Side-chain swaps in a minibinder against acyl carrier protein

The target is acyl carrier protein.

Target sequence: MNREQIFALICAHLADELEVNPGAIRESTRFKEDLEADSLDLYTLVQELEDNCAVKISDEQAAKILTVGEAVEFVLANSAHVDRSQQPPARTSQGSDPE

Starting binder sequence: QSEAFRAVVERVRRIVRRLLFLAGDDPALRRKARRAAKRIARRLFRSARLSGYTDEWIDRLVDELVEEA

Backbone model:
Amino acid sequence: MNREQIFALICAHLADELEVNPGAIRESTRFKEDLEADSLDLYTLVQELEDNCAVKISDEQAAKILTVGEAVEFVLANSAHVDRSQQPPARTSQGSDPE
Amino acid sequence: QSEAFRAVVERVRRIVRRLLFLAGDDPALRRKARRAAKRIARRLFRSARLSGYTDEWIDRLVDELVEEA
Repeated sequence: MNREQIFALICAHLADELEVNPGAIRESTRFKEDLEADSLDLYTLVQELEDNCAVKISDEQAAKILTVGEAVEFVLANSAHVDRSQQPPARTSQGSDPE
Repeated sequence: QSEAFRAVVERVRRIVRRLLFLAGDDPALRRKARRAAKRIARRLFRSARLSGYTDEWIDRLVDELVEEA
């Protein structure tokens, strides 16, 4: 997944759950202040991200995610599904290279 | 319905408990929590390739877990 796909995933979730216009959502959009999201809404978003983006989000990390853009950045930084310089987490691919 | 089934059910149970905790005693929030738990459970069963379970069956599982909480 790339940044655009992650953003689209979040917007689709928010449109379904909060009945908001996905076209009005920006990375600067604040979940609580702009979308009136409650704690249930934030929890369901976190579960959606964990399930679709192969990321684990602690309660402490979730508490620091206040805008849509911050959610996108967290997924980009932590997802196994993100299409960037993603490498297998097993560094042992080099561990079988003692010559 | 082996270990994958047990793992999914246990995760759904934790999610139900957490959603109900966040909803507190507010009936509207508790209804919202139940709906959210059902959507999440259906997705988890699908992701785990547990194809022998209908959405209706999964919804009843969630309802039972809500009653246990």

All structures and changes in binding described here are computed predictions, not measurements.

Round 1 makes the swap L19K in the starting binder, which is the initial template, and predicted binding declines sharply. Leu19, in the binder's first helix, rests against target Tyr43, whereas the lysine variant cannot be placed reliably on the target. A charge is probably poorly tolerated at this hydrophobic contact.

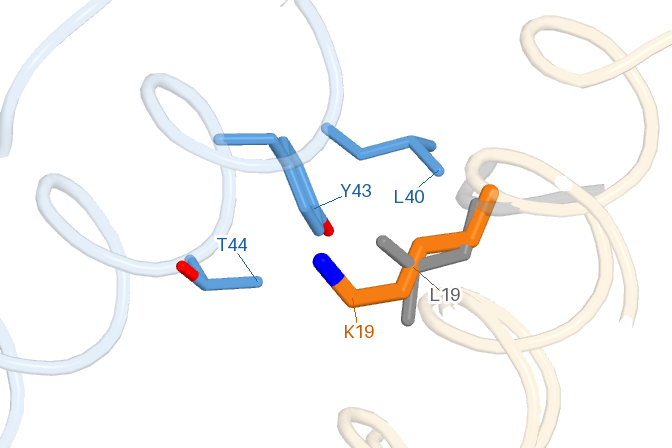
L19K laid onto the template's pose, with the old side chain gray, the new one orange, and target Leu40, Tyr43 and Thr44 blue. Throughout, dashed lines are the polar contacts of just the one model drawn; some don't hold up in repeat predictions, and the text doesn't count them.

In round 2, the binder with I15V/R43N is predicted to underperform the template. Valine in the first helix only grazes target Tyr43, which Ile15 packs against. In the second helix, asparagine gives up the salt bridges from Arg43 to target Glu48 and Asp51, and binder Arg11 also loses target Glu50. Either swap could be responsible.

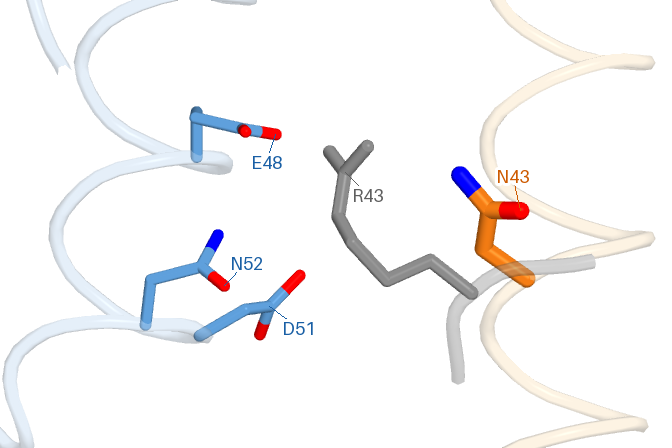
R43N beside target Glu48, Asp51 and Asn52.

In round 3, R18Y appears strongly unfavorable to modelled binding. Both side chains lie against target Tyr43 from the first helix, but only arginine forms a salt bridge with target Asp59. This suggests that packing alone cannot replace the positive charge.

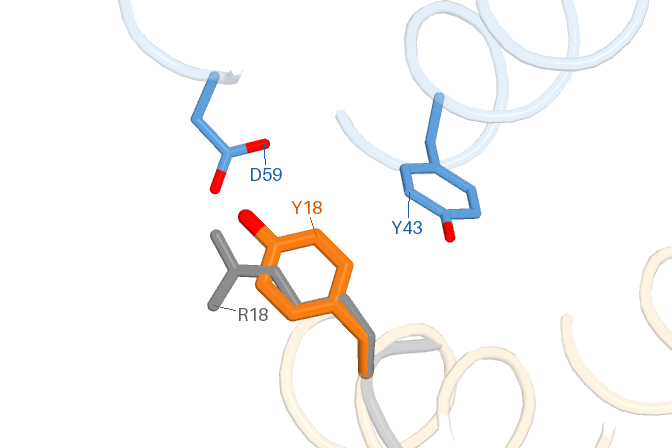
R18Y with target Tyr43 and Asp59, the template laid onto the variant's pose.

A23W, in round 4, is a large loss for predicted binding. The small Ala23 of the first helix sits against target Leu40, and with tryptophan no dependable binding arrangement emerges. There may be too little room for the bulky ring.

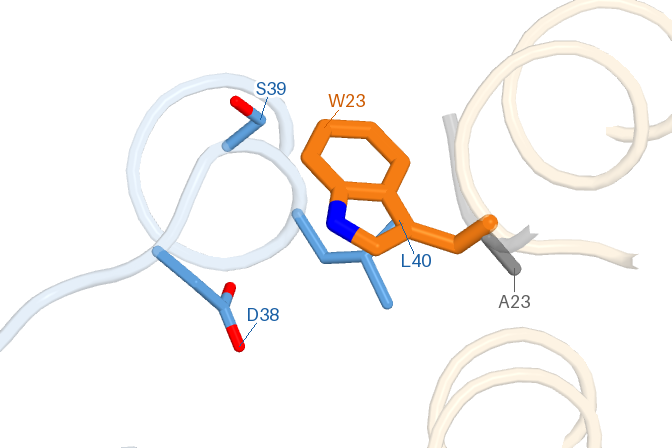
A23W laid onto the template's pose, near target Asp38, Ser39 and Leu40.

Round 5 examines K32E, and the computed verdict is a severely impaired binder. Lys32, in the second helix, pairs with target Asp38 and Asp41 and leans on target Leu40. The variant's placement is uncertain, plausibly because those aspartates repel glutamate.

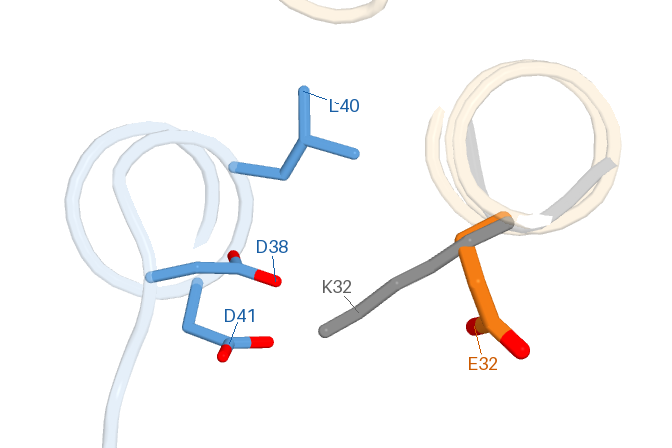
K32E laid onto the template's pose, near target Asp38, Leu40 and Asp41.

Following R11Q in round 6, the target is expected to be bound far less well than by the template. Arg11, in the first helix, forms salt bridges with target Glu50 and Asp51, while the shorter, neutral glutamine makes no lasting contact. Binder Leu22 also parts from target Ser39. The acidic patch seems to call for a long, positive side chain.

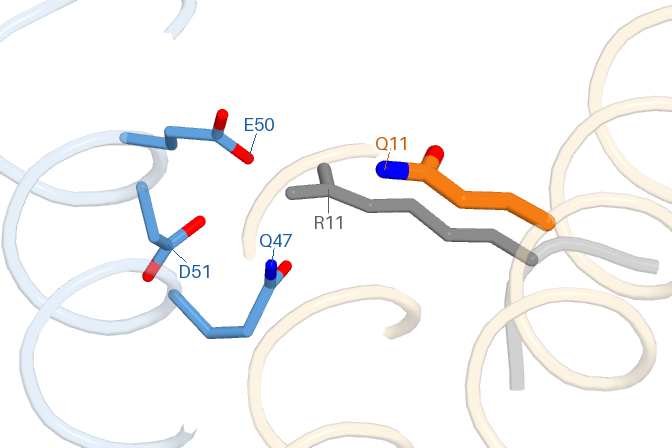
R11Q beside target Gln47, Glu50 and Asp51.

Round 7 introduces L19Y/K32R, and the predicted outcome is a steep decline. In the template, Leu19 meets target Tyr43 and Lys32 meets target Asp38, Leu40 and Asp41, but the variant yields no trustworthy complex. Arginine preserves the charge, so added bulk at either position may be the cause.

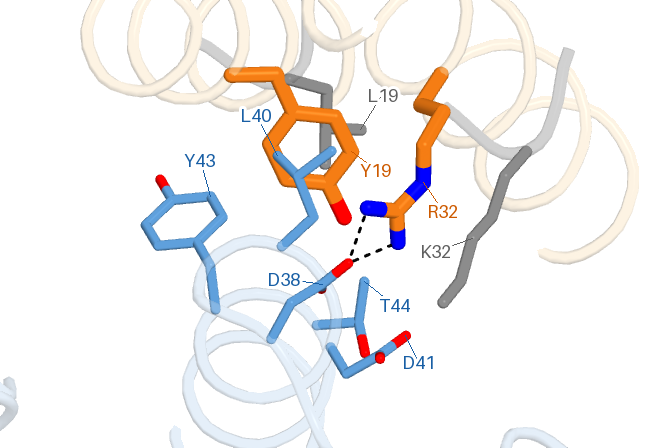
L19Y/K32R with target Asp38, Leu40, Asp41, Tyr43 and Thr44.

The round 8 binder, with L29W/L44R, falls far short of the template in modelled binding. Both positions are in the second helix, where Leu29 packs against target Leu40 and Leu44 just brushes target Asp51. The variant has no well-defined position on the target. Crowding by tryptophan is possible, but the swaps cannot be separated.

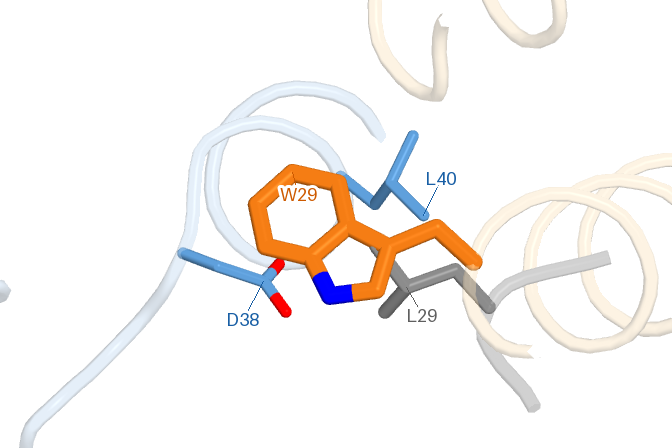
L29W beside target Asp38 and Leu40.

Placed in the template in round 9, L29P seems unfavorable to predicted binding. Proline keeps little of leucine's contact with target Leu40, and binder Arg43 loses its salt bridge to target Asp51. Reduced hydrophobic contact or a disturbed helix could explain this.

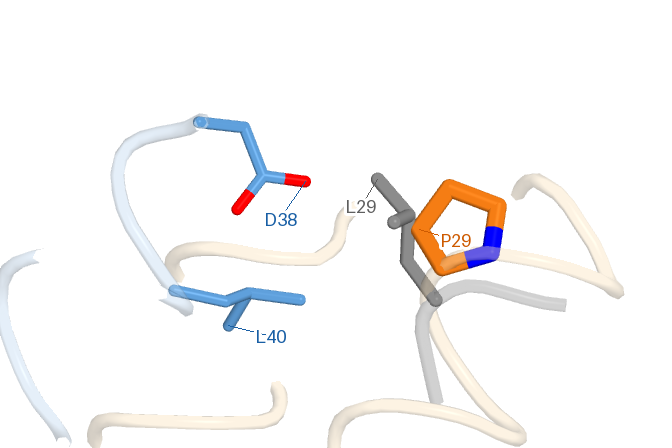
L29P beside target Asp38 and Leu40.

L44M, in round 10, is a loss for computed binding. Leu44 is only marginally in touch with target Asp51, and methionine has no persistent partner on the target. The contacts do not explain the result.

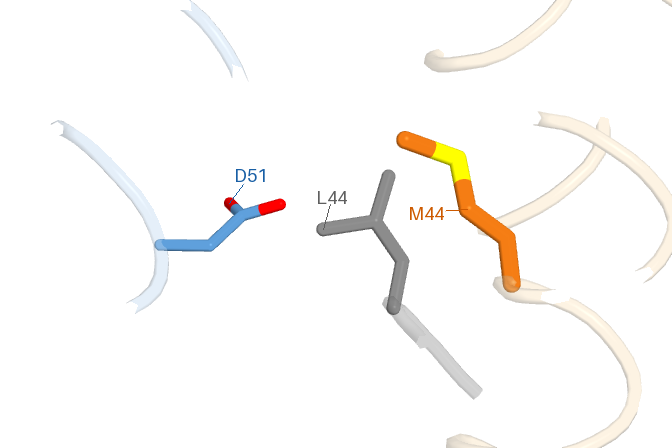
L44M beside target Asp51.

Round 11 examines L22I, and the prediction is an impaired binder. Isoleucine retains the contacts of this first-helix leucine with target Ser39, Leu40 and Tyr43. However, binder Ile15 loses its packing against target Tyr43, and binder Ile40 shifts from target Gln47 to Thr44. Branching near the backbone may alter how the helices sit.

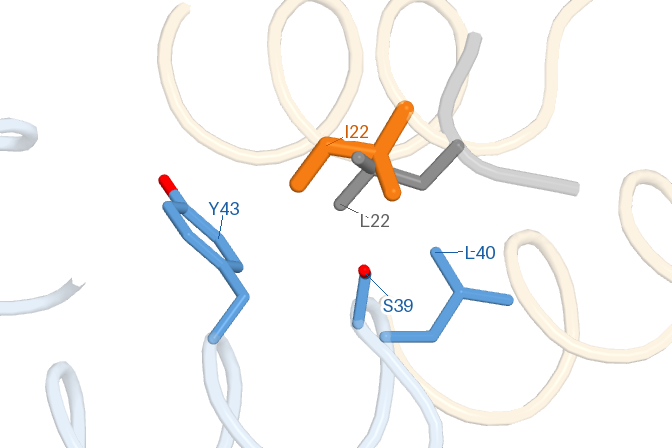
L22I with target Ser39, Leu40 and Tyr43.

After K32Y in round 12, the target is expected to be held much more weakly than by the template. Tyrosine cannot reproduce lysine's salt bridges with target Asp38 and Asp41, and no reliable bound structure is obtained. As in round 5, loss of the positive charge is a likely contributor.

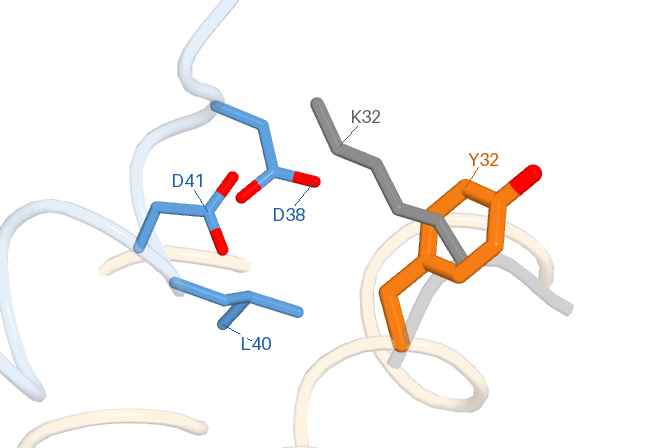
K32Y with target Asp38, Leu40 and Asp41.

Round 13 makes the swap R18K, and predicted binding improves. Like arginine, lysine lies against target Tyr43 and pairs with target Asp59. Together with round 3, this supports a need for positive charge, although the contacts do not show why lysine does better. The variant becomes the template.

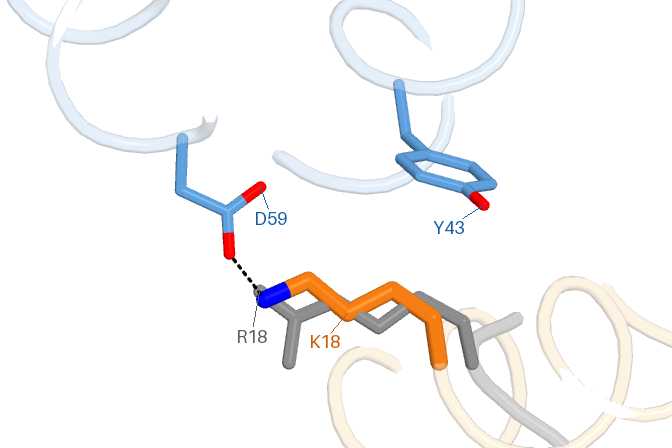
R18K beside target Tyr43 and Asp59.

In round 14, the binder with R39K/R49G is predicted to outbind the template. Arg39, in the second helix, pairs with target Glu17, and lysine engages target Asp16 as well. Position 49, in a binder loop, makes no stable target contact before or after. The added salt bridge may help, but neither swap is tested alone. Both are carried forward.

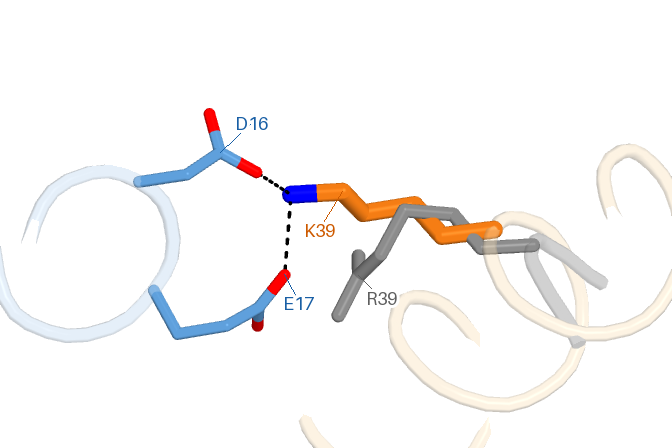
R39K beside target Asp16 and Glu17.

In round 15, L22V appears highly unfavorable to modelled binding. Valine still meets target Ser39 and Leu40 but no longer reaches Tyr43. With round 11, this suggests that the site prefers leucine's reach and its branching farther from the backbone.

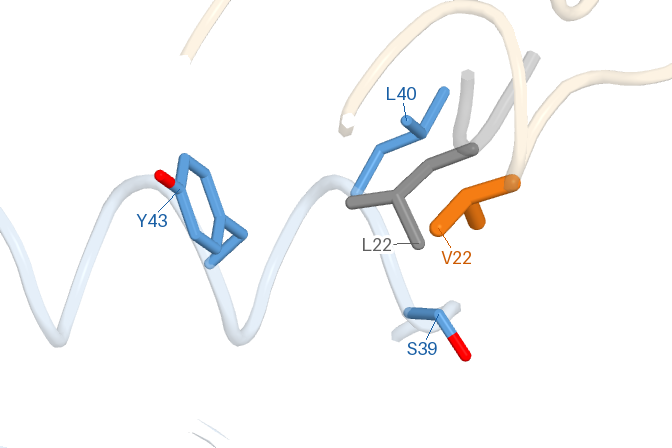
L22V with target Ser39, Leu40 and Tyr43.

R11M/I15V, in round 16, is a large predicted loss for binding. In the current template, Arg11 hydrogen-bonds to target Gln47 and pairs with target Asp51, and methionine does neither. Val15 again only skims target Tyr43, while binder Ala33 gains contact with target Leu40. Round 6 makes the missing arginine a plausible cause, though valine may contribute.

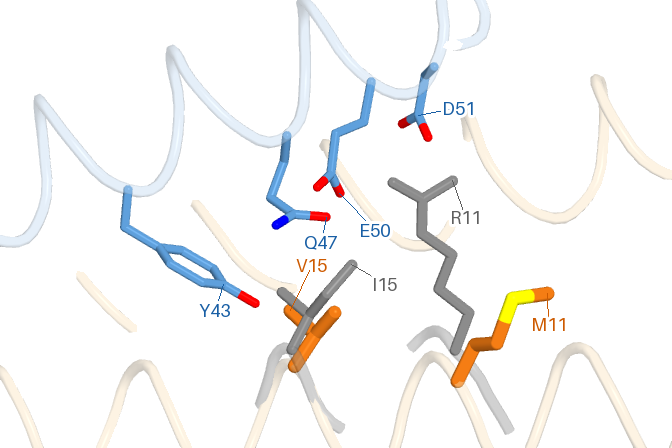
R11M/I15V with target Tyr43, Gln47, Glu50 and Asp51.

Round 17 examines L29F/I40Q, and the computed verdict is a weaker binder. In the second helix, Leu29 and Ile40 pack against target Leu40 and Thr44, respectively. Phenylalanine makes only glancing contact with target Asp38 and Leu40, as does glutamine with target Thr44, Gln47 and Asp51. Looser packing at either site could account for the decline.

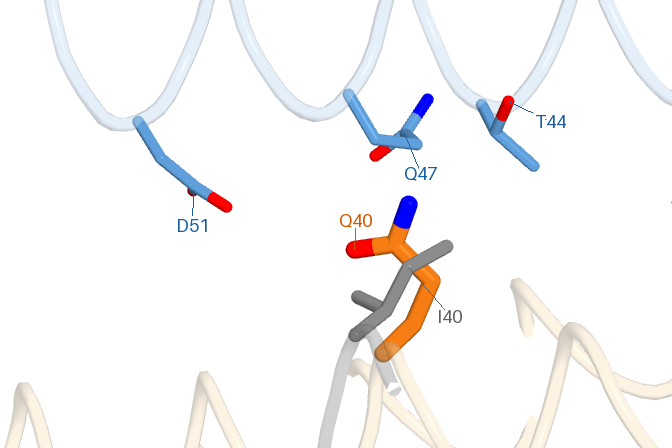
I40Q with target Thr44, Gln47 and Asp51.

Following A36K in round 18, the target is expected to be bound better than by the template. Ala36, in the second helix, scarcely reaches target Thr44. Lysine forms salt bridges with target Glu17 and Asp41 and lies along target Leu40, Asp41 and Thr44, while binder Lys39 gains packing against target Glu17. Lysine probably suits this site because its hydrocarbon stem fills space as its charged tip reaches the acids. The swap is kept.

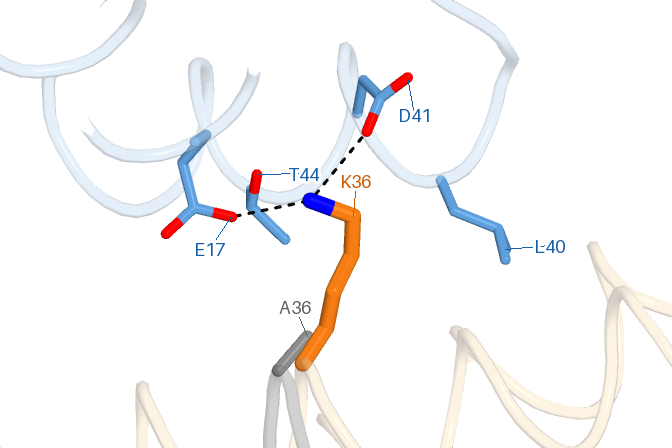
A36K with target Glu17, Leu40, Asp41 and Thr44.

The best design overall carries R18K/A36K/R39K/R49G and is predicted to bind far better than the starting binder, with a confidently modelled interface.

Final binder sequence: QSEAFRAVVERVRRIVRKLLFLAGDDPALRRKARRKAKKIARRLFRSAGLSGYTDEWIDRLVDELVEEA

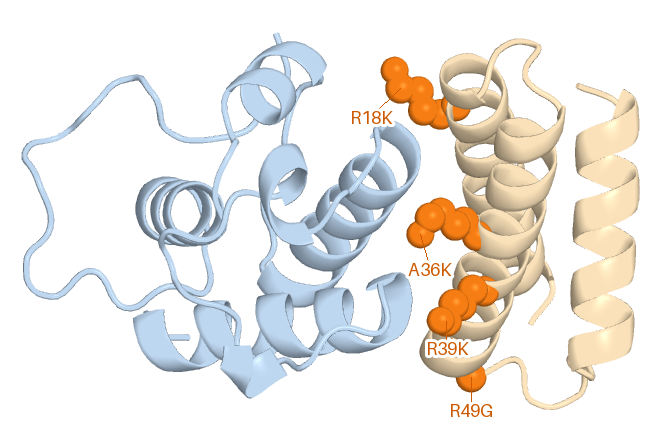
The final complex, with the target pale blue, the binder pale orange, and side chains that differ from the start as orange spheres.

For this target, the predictions favor a closely fitted hydrophobic center surrounded by positive charge. At the center, binder Ile15, Leu19, Leu22 and Leu29 cover target Leu40 and Tyr43, and binder Ile40 rests on target Thr44. Around them, long basic side chains on the binder meet acids on the target: Arg11 with Asp51, Lys18 with Asp59, Lys32 with Asp38 and Asp41, Lys36 with Glu17 and Asp41, Lys39 with Asp16 and Glu17, and Arg43 with Glu48 and Asp51. Lysine is favored over arginine at binder position 18 and over alanine at 36.

The predictions disfavor removing the positive charge at binder positions 11, 18 or 32, and placing lysine at 19, tryptophan at 23 or proline at 29. Shape appears to matter as well as chemistry, since even isoleucine and valine are predicted to be poorer than leucine at position 22.